Biochemist: The target is a DUF1254 domain-containing protein from Sphingomonadales, possibly just one domain of it: MIRRIAPLAVVAVVALGSYYGTLAAAPYGLMRLAEAKLTKTAPVNHFTHTPPVRAERQFVVRPSPDLLYSVCPYDLTAGPLEVTAVPVPGRYSSISVFDARTDNAFVRNDEEMAGKPMRVVLALEGQAVPAGVETVRVRYATGIILQRVLLADPSEAAAVDPIREKAQCRTLAG

The starting nanobody, numbered sequentially along its chain, is: EVQLVESGGGLVQAGGSLRLSCVASGIDIEGEAMAWYRQPPGNERDWVATIYGDGKYYADSVKGRFTVSRDNAKNTLYLQMNSLEPEDTATYYCWDLDEDIWGQGTLVTVSS

Modelled complex:
């Protein structure tokens, strides 16, 4: 059976795989465009917390409507950046660092934190950092830090906002 | 000026109890994410407990023995330490995550 129709089956598999592969990749392309737009309007080295989705207005193109985002576009040329946050209780949440080439340089999620505050220093190779603090080294001076919080229901956003807004990024002086 | 001042440390026998205080000035601690850390002699600073929102969280090594709390009227964060063990010997620090401010620490020594 397979040997008699193999050329047609191979063509069909490749065509279907290409079609569905493109459909599966499109949301990720839209997400990267949305992240780029957010970082153009957000202050450098400062978290901006996107508002909850509202029926009459959307400020973010989201790959999932159940996610809240906070964005810190960073620039390490003036020095290392301290990133602090607490996990949202009972919810999936994560903090990711994407460098200037959009590679994911670091991820910490709610299960890894387990109620312990996150406190890390983001630094270029060779930058001096405080002793005794977890350090994440990156190759490029610019990028974004992204916090994501999963909502079970959009009505939970009001209860989650005070906690996710505790996420901060700030330049270390000196 | 925002300051945090820890107190209540001292020498205590194993099995004893001690209550640490962290008094804040220059800021209202209500609603702040705050934590206790400790630095055993010759070691790195370790997380002990966190309080934020309605939640209180503890490192596994202190669960069931330590309790974090705060009194907004006195602008004070507390750490109640019970069933103390020699391994609890450390300098204890109060941290306000929102302000990124640490106290100077209070020494707790637990003897056998």
């Amino acid at each position: 059976m397979i040997r008699r129709i193999a050329p047609l089956a191979v063509v069909a598999v490749v065509a279907l795989g290409s079609y569905y592969g493109t459909l599966a990749a499109a949301p990720y392309g839209l997400m990267r465009l949305a992240e780029a737009k957010l970082t153009k309007t957000a202050p450098v080295n400062h978290f901006t917390h996107t508002p909850p989705v509202r029926a009459e207005r959307q400020f973010v193109v989201r790959p999932s409507p159940d996610l809240l985002y906070s964005v810190c576009p960073y620039d390490l040329t003036a020095g290392p950046l301290e990133v602090t946050a607490v996990p949202v209780p009972g919810r999936y949440s994560s903090i990711s660092v994407f460098d200037a080439r959009t590679d994911n340089a670091f991820v910490r999620n709610d299960e890894e934190m387990a109620g312990k505050p996150m406190r890390v220093v983001l630094a270029l190779e060779g930058q001096a950092v405080p002793a005794g603090v977890e350090t994440v080294r990156v190759r490029y001076a610019t990028g974004i830090i992204l916090q994501r919080v999963l909502l079970a229901d959009p009505s939970e956003a009001a209860a989650v906002d005070p906690i996710r807004e505790k996420a901060q990024c700030r330049t270390l002086a000196g | 000026e925002v300051q945090l001042v820890e107190s209540g440390g001292g020498l205590v026998q194993a099995g004893g109890s001690l209550r640490l205080s962290c008094v804040a000035s220059g800021i209202d601690i209500e609603g702040e994410a705050m934590a206790w850390y400790r630095q055993p002699p010759g070691n790195e600073r370790d997380w002990v407990a966190t309080i934020y929102g309605d939640g209180k969280y503890y490192a596994d090594s202190v669960k069931g023995r330590f309790t974090v709390s705060r009194d907004n009227a006195k602008n004070t964060l507390y750490l109640q330490m019970n069933s103390l063990e020699p391994e609890d010997t450390a300098t204890y620090y109060c941290w306000d995550l929102d302000e990124d401010i640490w106290g100077q620490g209070t020494l707790v020594t637990v003897s056998s």

Structural biologist: All the structures and outcomes here come from computational prediction, and none has been tested by experiment.

Biochemist: With the starting design as the reference, what does Y52N do?

Structural biologist: It is predicted to be very harmful. The binder's Tyr52, in CDR2, lies against the target's Val86, Pro87, Pro89 and Ile163 and hydrogen-bonds to the backbone of Pro87. With asparagine there, the nanobody cannot be placed reliably on the target. A short polar amide is probably a poor cover for such a nonpolar patch.

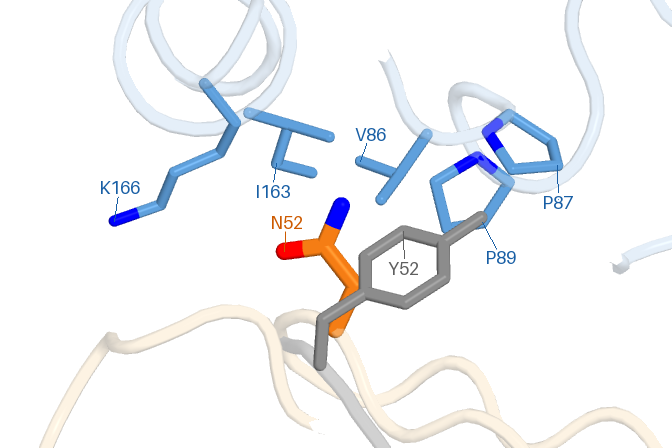
Y52N near the target's Val86, Pro87, Pro89 and Ile163, with the old side chain in gray, the new one in orange and target residues in blue. Throughout, dashed lines are the polar contacts of just the one model drawn; the discussion ignores those that don't recur across predictions.

Biochemist: What about E32I, in CDR1?

Structural biologist: That is also predicted to do great harm. The binder's Glu32 only grazes the target's Lys166, yet the isoleucine mutant has no dependable binding mode. So slight a contact doesn't explain the result. Perhaps a branched, nonpolar side chain unsettles the loop, whose neighboring Gly31 makes a backbone hydrogen bond to that lysine.

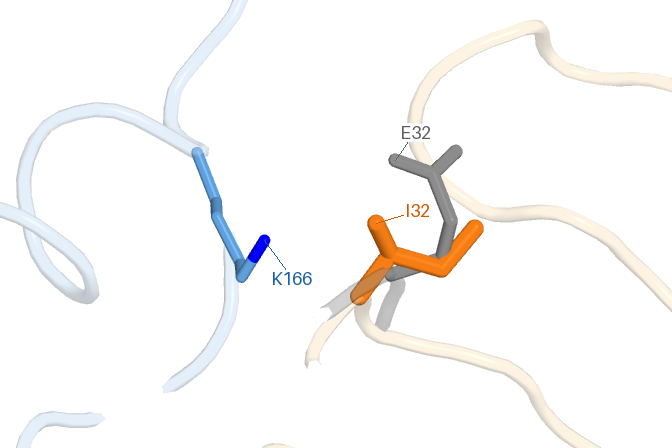
E32I overlaid on the reference pose, beside the target's Lys166.

Biochemist: How does D98Y fare?

Structural biologist: It is predicted to be strongly harmful. Asp98, in the binder's CDR3, rests against the target's Lys166, forms a salt bridge with it and makes a backbone hydrogen bond to Gln168. The mutant's position on the target is uncertain. Tyrosine removes the negative charge and adds a bulky ring, and either could be responsible.

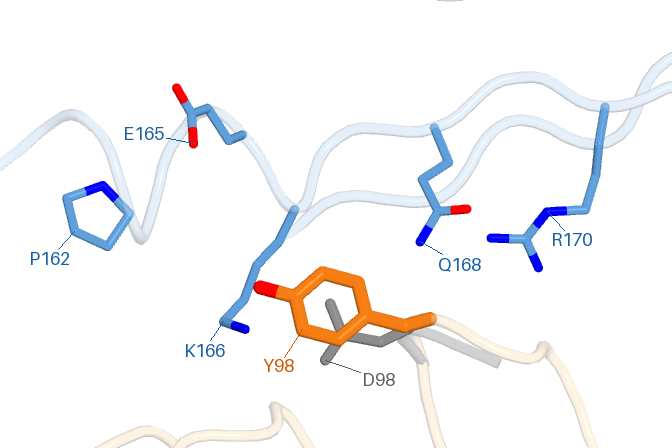
D98Y overlaid on the reference pose, near the target's Glu165, Lys166, Gln168 and Arg170.

Biochemist: And W95Q, at the start of CDR3?

Structural biologist: The change is predicted to be very harmful. The binder's Trp95 spreads across the target's Thr84, Pro117 and Arg119, and with glutamine no credible complex emerges. An indole ring offers a broad face to proline and arginine side chains, which a slim, flexible amide presumably cannot replace.

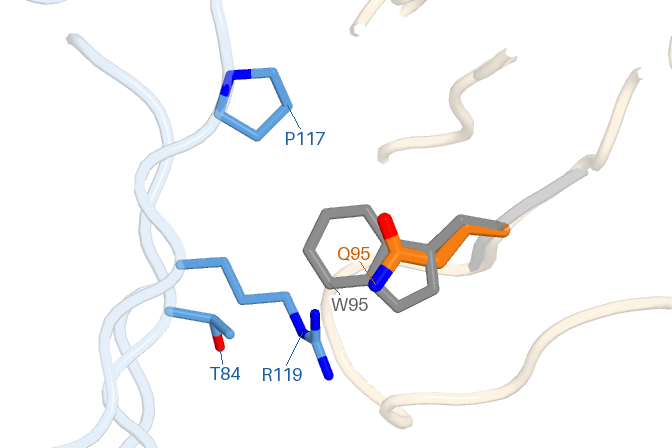
W95Q overlaid on the reference pose, with the target's Thr84, Pro117 and Arg119.

Biochemist: What happens with L97W?

Structural biologist: It too is predicted to be harmful, by a wide margin. Leu97 of CDR3 nestles against the target's Thr84, Ala85 and Lys166, whereas the tryptophan mutant has no trustworthy placement. Both residues are hydrophobic, so I suspect the larger, rigid ring doesn't fit the space.

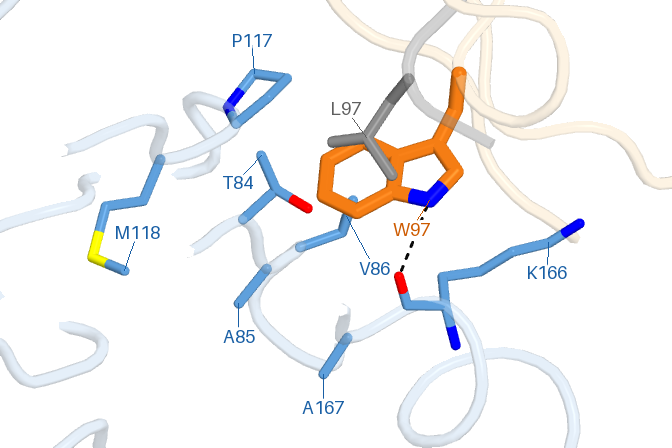
L97W among the target's Thr84, Ala85, Val86, Pro117 and Lys166.

Biochemist: How about changing CDR2 and CDR3 together, with T50N/Y57V/L97P/D100T?

Structural biologist: The combination is predicted to be severely harmful. In the reference, the binder's Thr50 hydrogen-bonds to the backbone of the target's Gly115 and touches Pro117, while its Tyr57 leans on Gly115. Its Asp100 forms a salt bridge with the target's Arg170, despite lying near the like-charged Glu82. The mutant gives up that charge and replaces Leu97 with a proline that could distort CDR3. It has no clear binding mode, and no single change can be blamed.

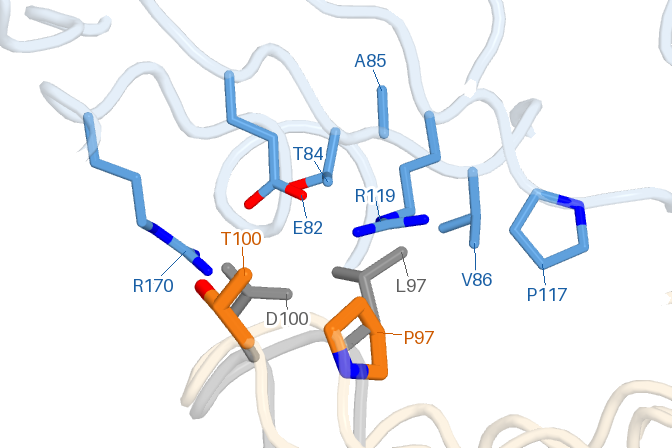
L97P and D100T overlaid on the reference pose, near the target's Glu82, Thr84, Ala85 and Arg170.

Biochemist: What comes of Y57F/L97D/D98N/D100S?

Structural biologist: This mutant is predicted to be very harmful, and its docking is unreliable. The binder loses the carboxylates that pair with the target's Lys166 and Arg170, gains a charge where Leu97 made nonpolar contact, and drops the hydroxyl of Tyr57. The lost salt bridges are plausible culprits, but these effects can't be separated here.

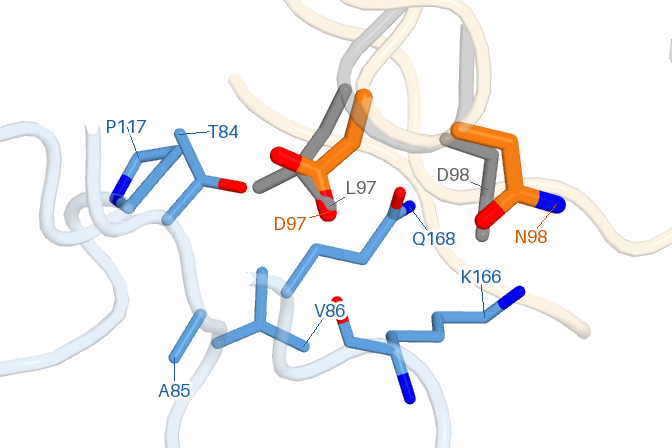
L97D and D98N overlaid on the reference pose, near the target's Thr84, Ala85, Lys166 and Gln168.

Biochemist: And A35F/Y57K/L97N/D98T?

Structural biologist: Together they are predicted to cause major harm. The binder's Ala35 just brushes the target's Pro117, so phenylalanine might crowd that spot. Lysine replaces the ring lying on the target's Gly115, asparagine makes binder position 97 polar, and threonine cannot form a salt bridge with the target's Lys166. Any of these might explain why no convincing complex appears. The starting design remains the reference.

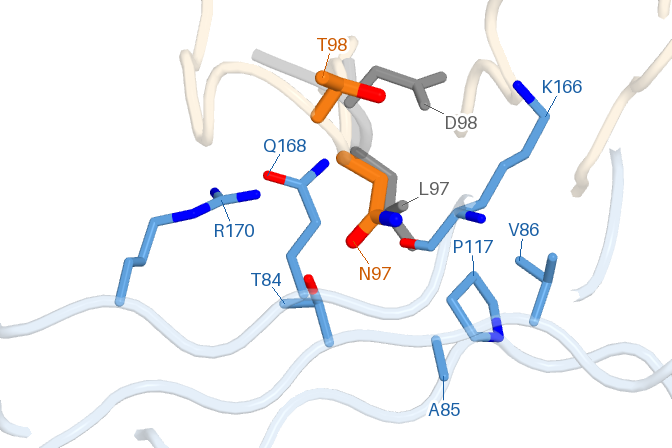
L97N and D98T overlaid on the reference pose, near the target's Thr84, Ala85, Lys166 and Gln168.

Biochemist: Back in CDR1, what does E32N do?

Structural biologist: It is predicted to be helpful, and this mutant becomes the reference. The binder's Asn32 skims the target's Lys166 just as glutamate did, so the contacts don't account for the gain. A negative charge is evidently not required here. Given the isoleucine result, a short polar side chain may simply suit the loop better.

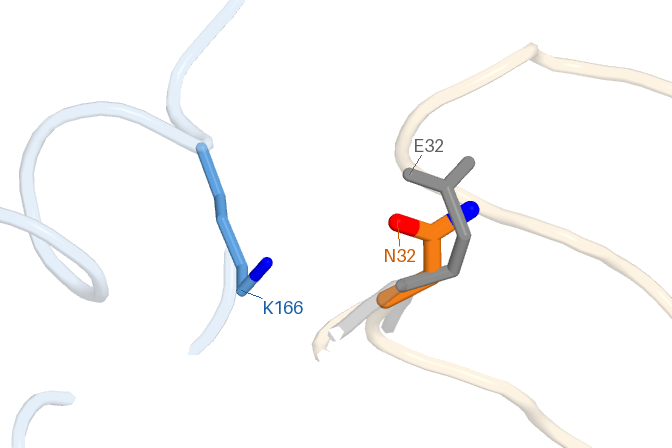
E32N beside the target's Lys166.

Biochemist: With Asn32 in place, what about A33S next door?

Structural biologist: That change is predicted to be highly harmful. The binder's Ala33 presses its methyl group against the target's Lys166, and with serine the binding mode becomes uncertain. Lysine has a long hydrocarbon stem below its charge, and a hydroxyl tucked against it might shed water without finding a hydrogen-bond partner.

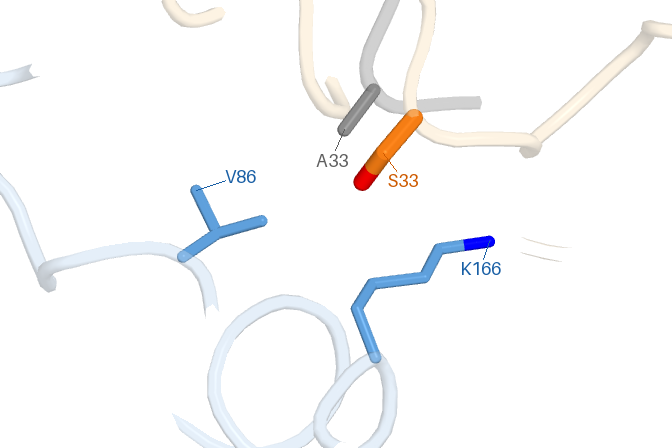
A33S near the target's Val86 and Lys166.

Biochemist: What does D100T do without other new changes?

Structural biologist: Even alone, it is predicted to be very harmful, leaving the nanobody without a well-defined position. Threonine would relieve any repulsion from the target's Glu82, but it also forfeits the salt bridge to Arg170. I infer that the attraction matters more than the nearby like charge.

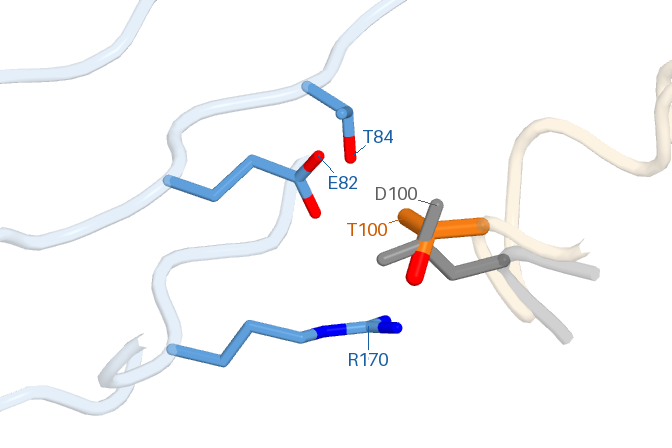
D100T overlaid on the reference pose, with the target's Glu82, Thr84 and Arg170.

Biochemist: And Y57F by itself?

Structural biologist: On this reference it is predicted to be strongly harmful. The binder's Tyr57 sits against the target's Gly115, and phenylalanine keeps the ring, yet the mutant cannot be docked with any assurance. The missing hydroxyl has no evident hydrogen bond to the target, so the contacts leave this unexplained.

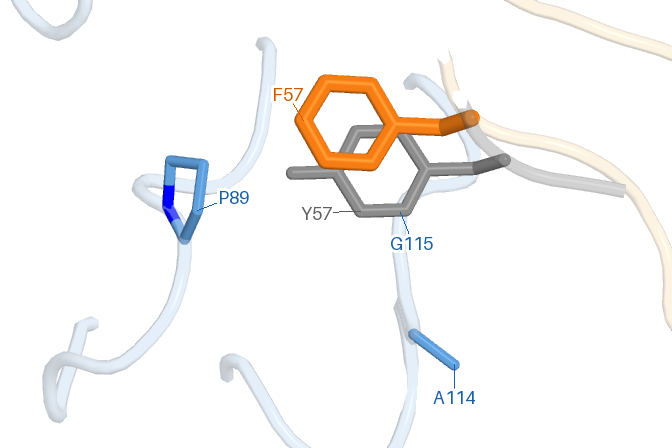
Y57F near the target's Pro89, Ala114 and Gly115.

Biochemist: What is the outcome of N32D/Y52V/K56T/Y57F?

Structural biologist: The set is predicted to be helpful, and it becomes the new reference. The binder's Val52 keeps contact with the target's Pro87, Pro89 and Ile163, though it gives up Val86 and the hydrogen bond to Pro87. The binder's Phe57 now reaches both those prolines as well as Gly115. Its Asp32 still only grazes the target's Lys166, and Thr56, like the lysine before it, makes no consistent contact.

The packing shifts elsewhere too. The binder's Thr50 picks up the target's Pro87, Leu97 moves from Thr84 and Ala85 to Pro117, and Trp95 leaves Thr84. Since Y57F alone is predicted to be harmful, its effect seems to depend on its companions. The smaller valine may make room for the ring to reach the prolines, but no one change can take the credit.

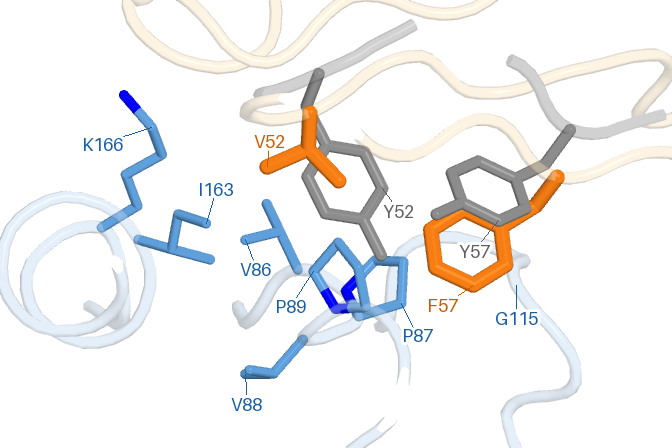
Y52V and Y57F against the target's Pro87, Pro89, Gly115 and Ile163.

Biochemist: From there, how does E30D/A33L/V52N/L97R do?

Structural biologist: It is predicted to be very harmful, with no reliable fit to the target. The binder's Glu30 has no regular contact to lose. Its Ala33, however, now sits against the target's Val86 and Lys166, where leucine may be too large. Asparagine again puts a polar group at binder position 52, and arginine brings positive charge to the contact with the target's Pro117, in a site already rich in basic residues. Their separate contributions are unknown.

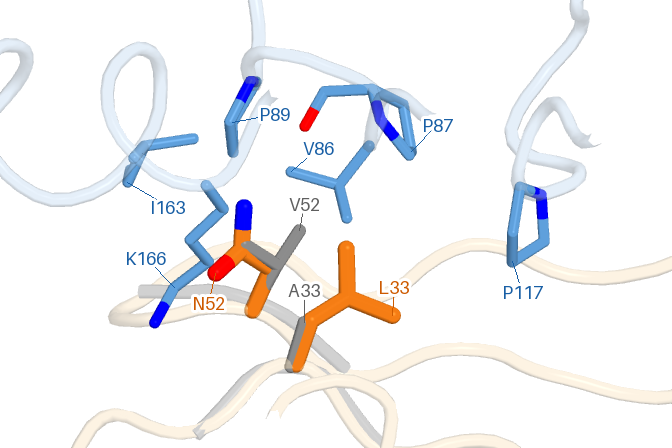
V52N and A33L overlaid on the reference pose, near the target's Val86, Pro87, Pro89, Ile163 and Lys166.

Biochemist: What about V52S/G53L/D54I/G55Q, all within CDR2?

Structural biologist: Those changes are predicted to be heavily harmful as a group, and the complex is poorly defined. Serine takes away the nonpolar bulk of the binder's Val52. Its Gly53 and Gly55 lightly touch the target's Ile163 and Pro89, respectively, while Asp54 has no lasting contact. Glycines often allow tight turns, so replacing both might reshape the loop, though this mutant cannot distinguish that from lost packing.

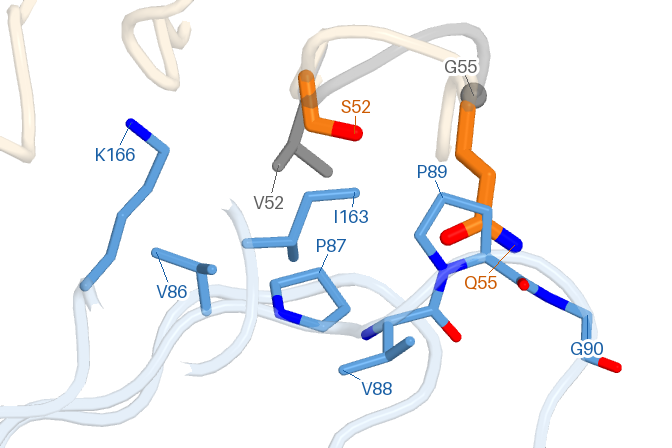
V52S and G55Q overlaid on the reference pose, near the target's Pro87, Pro89 and Ile163.

Biochemist: And D32G/T50D/L97M/D98T?

Structural biologist: This combination is predicted to be very harmful, and again the nanobody's placement is in doubt. The binder's Thr50 lies against the target's Pro87 and Pro117 and hydrogen-bonds to the Gly115 backbone, probably an awkward place for a carboxylate. Losing the binder's Asp98 removes the salt bridge to the target's Lys166. Glycine might loosen CDR1, and methionine might sit differently on the target's Pro117, but none of these is isolated.

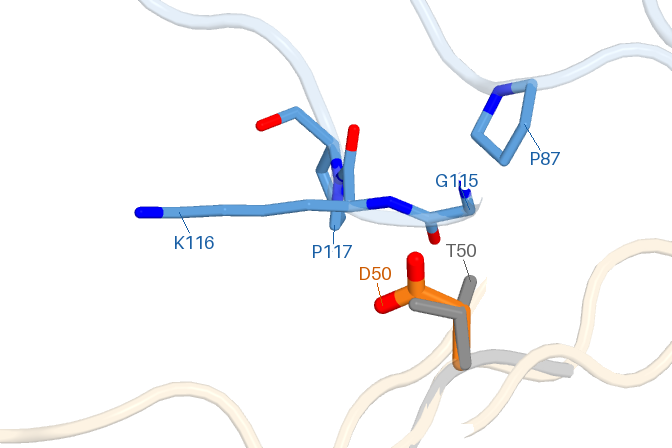
T50D overlaid on the reference pose, with the target's Pro87, Gly115, Lys116 and Pro117.

Biochemist: Which design comes out best overall?

Structural biologist: The one carrying E32D/Y52V/K56T/Y57F relative to the start. It is predicted to be far better than the starting design, although its modelled interface is only moderately certain. Its sequence is: EVQLVESGGGLVQAGGSLRLSCVASGIDIEGDAMAWYRQPPGNERDWVATIVGDGTFYADSVKGRFTVSRDNAKNTLYLQMNSLEPEDTATYYCWDLDEDIWGQGTLVTVSS

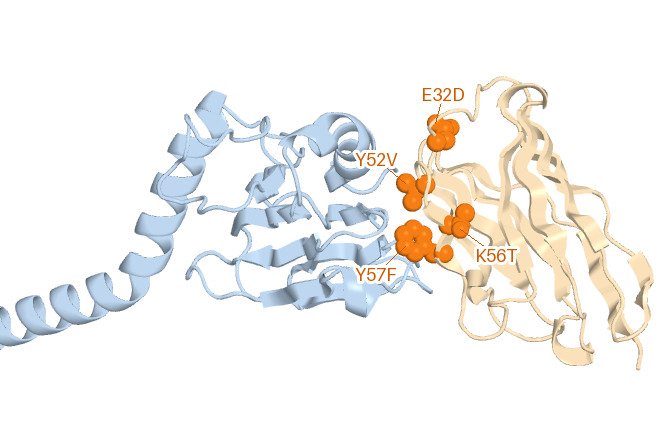
The whole final complex, with the target in pale blue, the binder in pale orange and the side chains that differ from the start as orange spheres.

Biochemist: So what does this target want from a binder?

Structural biologist: The predictions favor nonpolar cover for its proline-rich loops, together with acidic partners for its basic residues. The binder's Val52 and Phe57 share the target's Pro87 and Pro89, with the valine also meeting Ile163. The binder's Trp47, Thr50, Trp95 and Leu97 gather around the target's Pro117, with Thr50 hydrogen-bonding to the Gly115 backbone and Trp95 also lying on Arg119.

For the target's helical Lys166, the models favor the binder's Asp98 as a charge partner, its small Ala33 for packing and its Gly31 for a backbone hydrogen bond. The binder's Asp100 pairs with the target's Arg119 and Arg170 in the final design, and appears worth keeping despite Glu82. Binder position 32 does best with a short polar residue.

On the binder, the predictions argue against removing either of those CDR3 aspartates, putting a small polar residue at 33 or 52, replacing the tryptophan at 95 with glutamine, or introducing isoleucine at 32 or tryptophan at 97. Phenylalanine at 57 is favored only alongside its accompanying changes, so neighboring positions are best judged together.